# A minibinder against a helix-turn-helix regulator

One phenylalanine on the target, a helix-turn-helix transcriptional regulator from Enterobacterales, is cupped between the strands and the helix of a 67-residue minibinder.

Target sequence: MKTNYQFYSHDAFLTIGVSSLLDYILSMDISLEPRKLDILLVSNISLLNIDAFCRGLDTKKSYFVIGSSDAWHMLNGLKGLRLEGFIDISKPLNEIKIDLFFMLKGSKSTNATNICPVQTDETILSYREKFVLNCIASGISTSSIAKRLGLSVKTVSSQKRSMMKKLHVYSNQQLIVKARMSNYLNSL

Starting binder sequence: DDTMTYRIYISKKTGKEMVRVTFRSAKHKVTVAGDNLLENFKNEKDMRSKLAGQIRFAVEAVAFVRQ

That residue is target Phe13, initially surrounded by binder Val19, Val21, Val32, Gln54, Ile55 and Ala58. The binder helix continues across target Gly17 and Leu21 toward Tyr24, while a binder loop rests against target Leu47.

All structures and binding effects described here come from computation, not from experiment. Each mutant is made from and compared with the template, the best design so far.

## The helix over target Gly17 and its surroundings

A61L+V65A scores far below the starting template. Both positions lie on the binder helix, where Ala61 contacts target Gly17 and Leu21, and Val65 meets target Ser20, Leu21 and Tyr24. The mutant cannot be placed reliably on the target, so crowding at 61 and lost packing at 65 are only possible explanations.

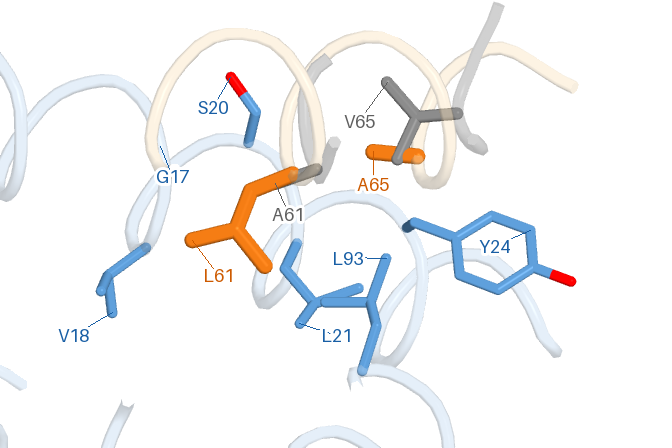
A61L+V65A near target Gly17, Leu21 and Tyr24, with old side chains gray, new ones orange and target residues blue. Here and below, any dashes link polar atoms that lie close in one sampled model; the text counts only contacts that most of the models share.

A61F+F64L is predicted to destabilize the complex greatly. It puts a ring opposite target Gly17 and removes one that lies against target Tyr24, Leu93 and Lys97. Again, no dependable bound arrangement emerges to show the new contacts.

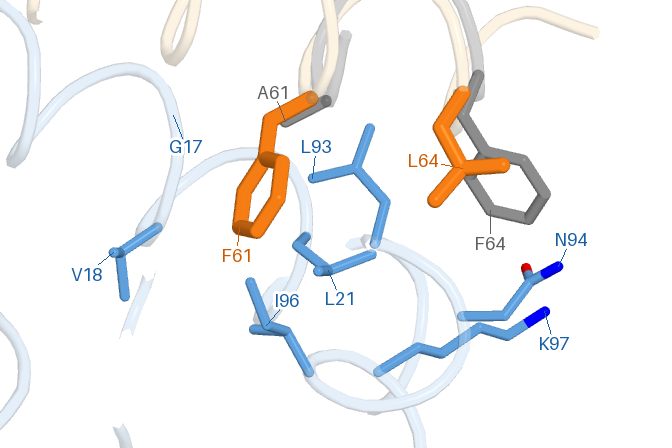
A61F+F64L with target Gly17, Leu21, Leu93 and Lys97.

With D35R+A61F, the design falls far below the template, and its placement is also uncertain. Binder Asp35, on the third strand, has no stable target contact to lose. Suspicion falls on position 61: glycine lets a neighboring helix approach closely, probably leaving little room for a ring.

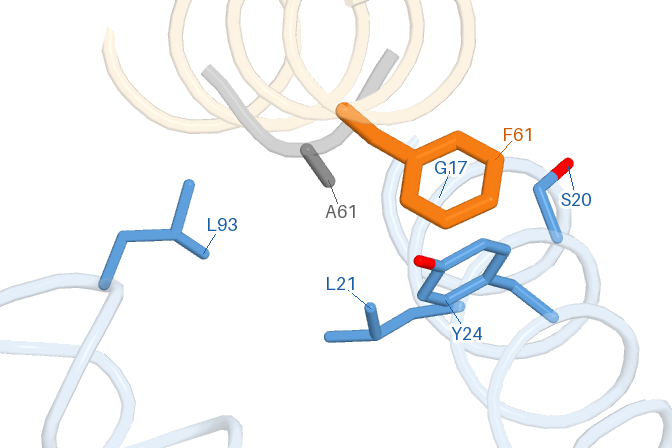
A61F with target Gly17, Ser20 and Leu21.

D35N+A61I scores below the template. Binder Asn35 only grazes target His10 and Ala12. Ile61 keeps alanine's contacts and adds target Ser20 and Leu93, but binder Phe57 loses target Leu21. The branched side chain may gain its contacts by disturbing a neighbor's fit.

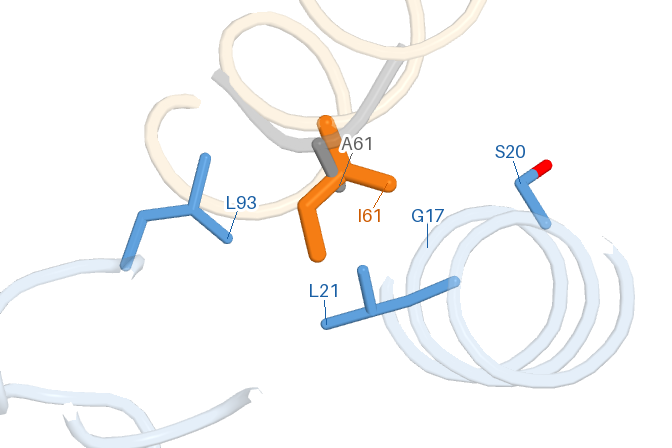
A61I among target Gly17, Ser20, Leu21 and Leu93.

## Around target Phe13 and Asp11

A large destabilization is predicted for K50L+A58L. On the binder helix, Leu50 retains the backbone hydrogen bond to target Asn44 and adds contact with Leu47. Binder Leu58 reaches target Ile16 as well as Phe13, and binder Gln54 picks up target Ser43. These gains do not explain the result, though leucine may be too bulky at 58.

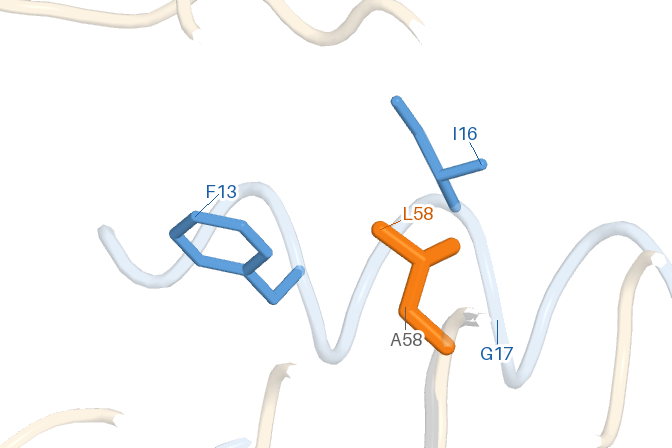
A58L beside target Phe13, Ile16 and Gly17.

L51R+F64L scores below the template. Binder Leu51 only brushes the target, whereas Arg51 forms a salt bridge with target Asp11 and leans on Phe13. Farther along the helix, Leu64 keeps target Leu93 and Lys97 but loses Tyr24. Binder Val65 also loses target Leu21, while binder Phe57 gains target Leu93. Lost aromatic packing may outweigh the new charge pair.

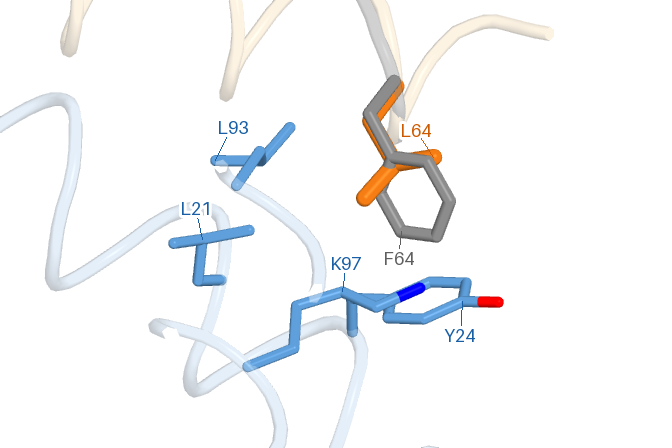
F64L with target Tyr24, Leu93 and Lys97.

N36F+Q54S scores far above the template, and both substitutions are carried forward. On the binder's third strand, Asn36 has no lasting contact, but Phe36 lies against target Asp11 and Phe13. On the helix, Ser54 keeps glutamine's hydrogen bond to target Asp11 and its contact with Phe13, giving up the Asn44 bond and Leu14 contact. Binder Lys50 gains packing against target Asn44. Fuller burial of Phe13 is a plausible cause, although neither substitution can be credited alone.

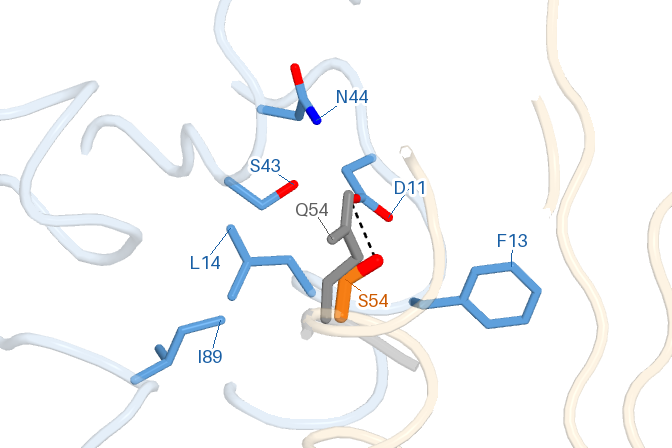
Q54S with target Asp11, Phe13, Leu14 and Asn44.

I55L+R56K scores about level with the new template and is not kept. Binder Leu55 touches target Phe13 just as isoleucine does. Lys56 lacks arginine's hydrogen bond to the backbone of target Ile89, while binder Lys50 gains target Leu47. That bond seems either dispensable or offset here.

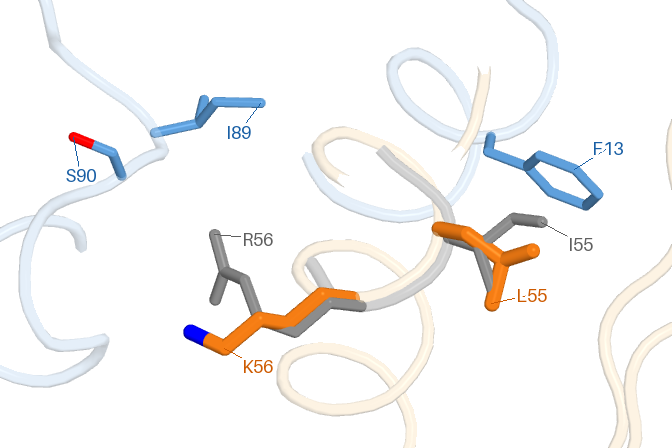
I55L+R56K with target Phe13, Ile89 and Ser90.

## The pocket between target Leu14 and Ile96, and nearby

L51M+F57D is predicted to destabilize the complex severely. Binder Phe57 occupies a pocket formed by target Leu14, Gly17, Val18, Leu21, Ile89 and Ile96, whereas Asp57 scarcely reaches Ile89. Binder Leu51 rests on target Phe13 in this template, but Met51 merely skims it. Binder Lys50 and Arg56 also lose their contacts with target Asn44 and Ile89, respectively. The likeliest problem is the cost of stripping water from a carboxylate in nonpolar surroundings.

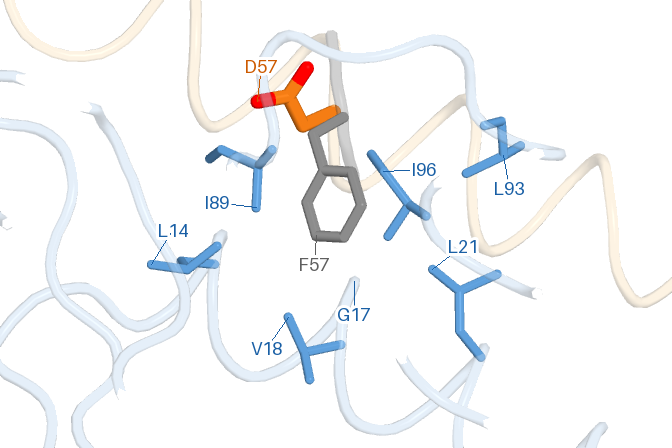
F57D with target Leu14, Val18, Leu21, Ile89 and Ile96.

For V21I+F57L, predicted stability is essentially unchanged, and the template stays. Ile21, on the binder's second strand, maintains valine's contact with target Phe13. Leu57 retains only target Gly17 and Ile89. Elsewhere, binder Arg56 gains a hydrogen bond to the backbone of target Lys91, binder Glu60 meets target Leu93, and binder Val65 loses target Leu21. Set beside the aspartate mutant, this suggests that nonpolar character matters more at 57 than the ring itself.

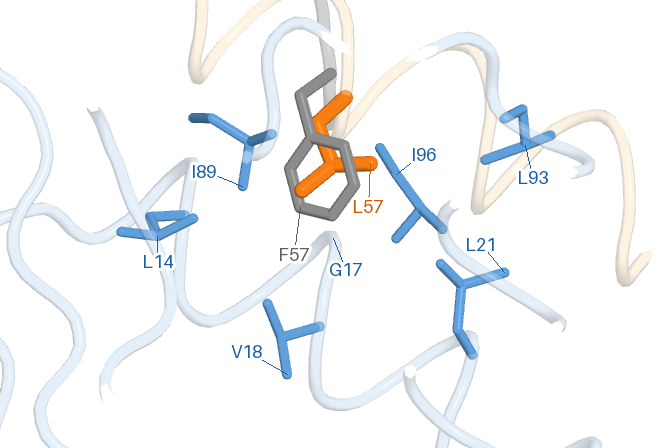
F57L with target Leu14, Gly17, Leu21 and Ile89.

V32T+A61S scores on a par with the template and is set aside. Thr32, on the binder's third strand, still touches target Phe13, and Ser61 preserves the contacts with target Gly17 and Leu21. Both add a hydroxyl with little change in size, supporting the idea that bulk is the difficulty at 61.

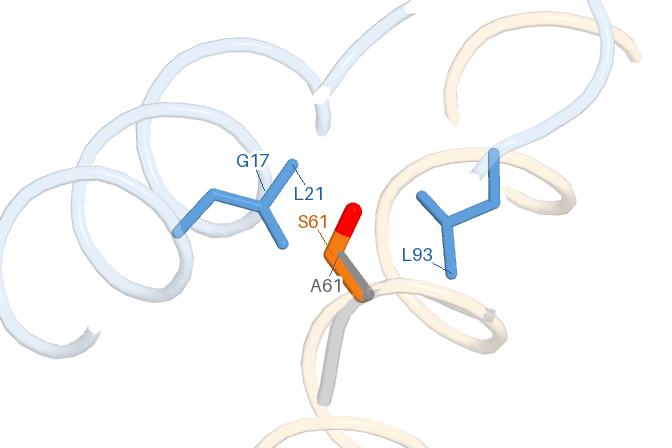
A61S opposite target Gly17, Leu21 and Leu93.

## The third strand and the neighboring helix

G34Y+V62L lands far below the template. Binder Gly34 on the strand and Val62 on the helix make only glancing contacts. Tyr34 now presses on target Ala12 and Leu62 on target Ile16, while binder Phe36 loses target Asp11. The larger side chains may disrupt an already close fit.

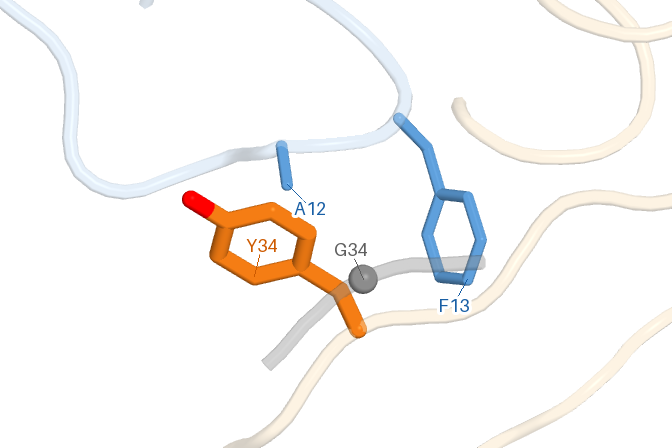
G34Y beside target Ala12 and Phe13.

D1S+F36L is predicted to stabilize the complex and becomes the template. Neither aspartate nor serine at the binder's N-terminus contacts the target consistently. Leu36 keeps target Phe13 but releases Asp11, and binder Lys50 gains target Leu47. Leucine may cover the ring without crowding the charged aspartate, though a contribution from Ser1 cannot be excluded.

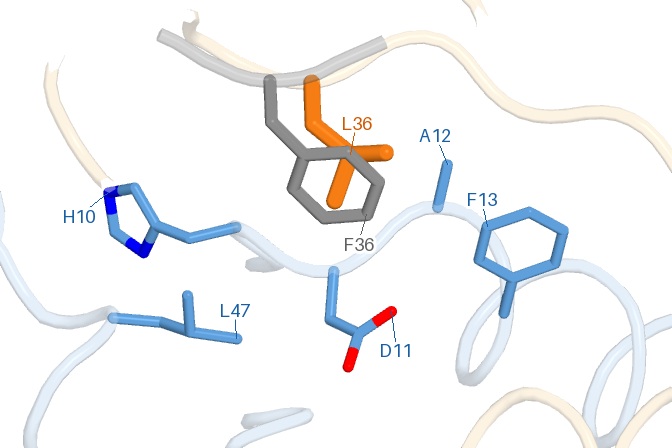
F36L with target Asp11, Phe13 and Leu47.

K50Y+F57L roughly ties with this template and is not adopted. Binder Tyr50 trades lysine's contact with target Leu47 for Asn44 and Leu48. Leu57 again touches only target Gly17 and Ile89 in the pocket, while binder Glu60 gains target Leu93 and binder Val65 loses target Ser20. Leucine thus appears tolerable at 57 in a second setting.

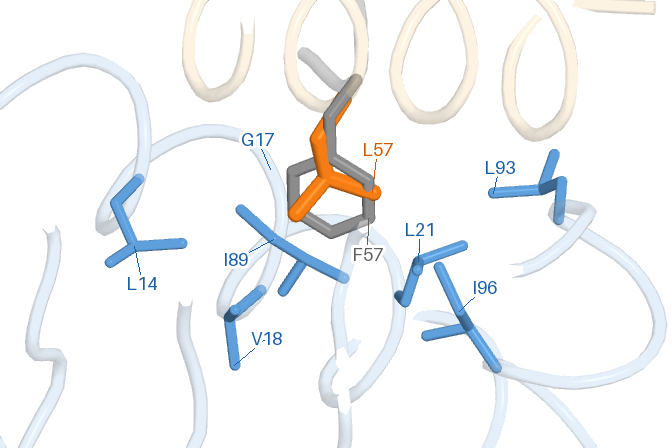
F57L with target Gly17, Ile89, Leu93 and Ile96.

K50S+I55R scores below the template. Binder Ser50 exchanges packing on target Leu47 for a hydrogen bond to Asn44, and Arg55 takes over isoleucine's contact with target Phe13. Binder Leu36 shifts from target Phe13 to Asp11, and binder Phe41 loses target Leu47. The new hydrogen bond probably cannot repay the lost nonpolar packing.

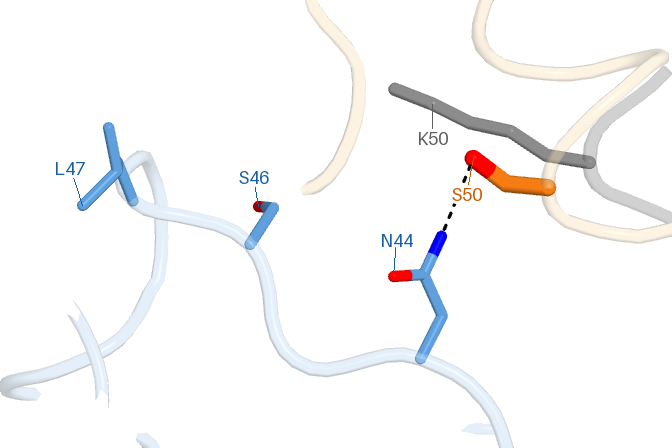
K50S with target Asn44, Ser46 and Leu47.

## The whole interface

The best design is the one produced by D1S+F36L. It carries D1S+N36L+Q54S relative to the starting binder and scores far above it.

Final binder sequence: SDTMTYRIYISKKTGKEMVRVTFRSAKHKVTVAGDLLLENFKNEKDMRSKLAGSIRFAVEAVAFVRQ

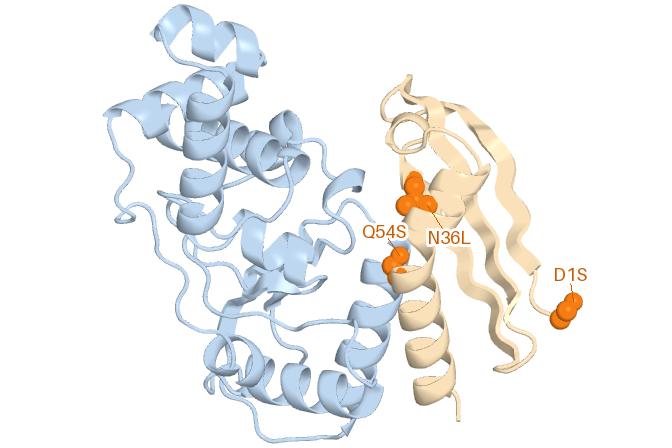
The final complex, with the target pale blue, the binder pale orange and the side chains of D1S+N36L+Q54S as orange spheres.

The predictions favor a largely nonpolar cup around target Phe13, built from binder Val21, Val32, Leu36, Leu51, Ile55 and Ala58. They favor a hydrophobic residue at 36 together with serine at 54, which hydrogen-bonds to target Asp11. Binder position 57 suits phenylalanine or leucine, and position 61 suits alanine or serine against target Gly17. At the edges, binder Phe64 and Val65 cover target Tyr24, while binder Asn40, Phe41 and Lys50 cover target Leu47.

Because the substitutions come in pairs, the warnings are inferences. The predictions argue against added bulk at binder positions 34, 58, 61 and 62, charge at 51, 55 and 57, and smaller side chains at 64 and 65. On this target they favor a close fit, even where a larger side chain would touch more residues.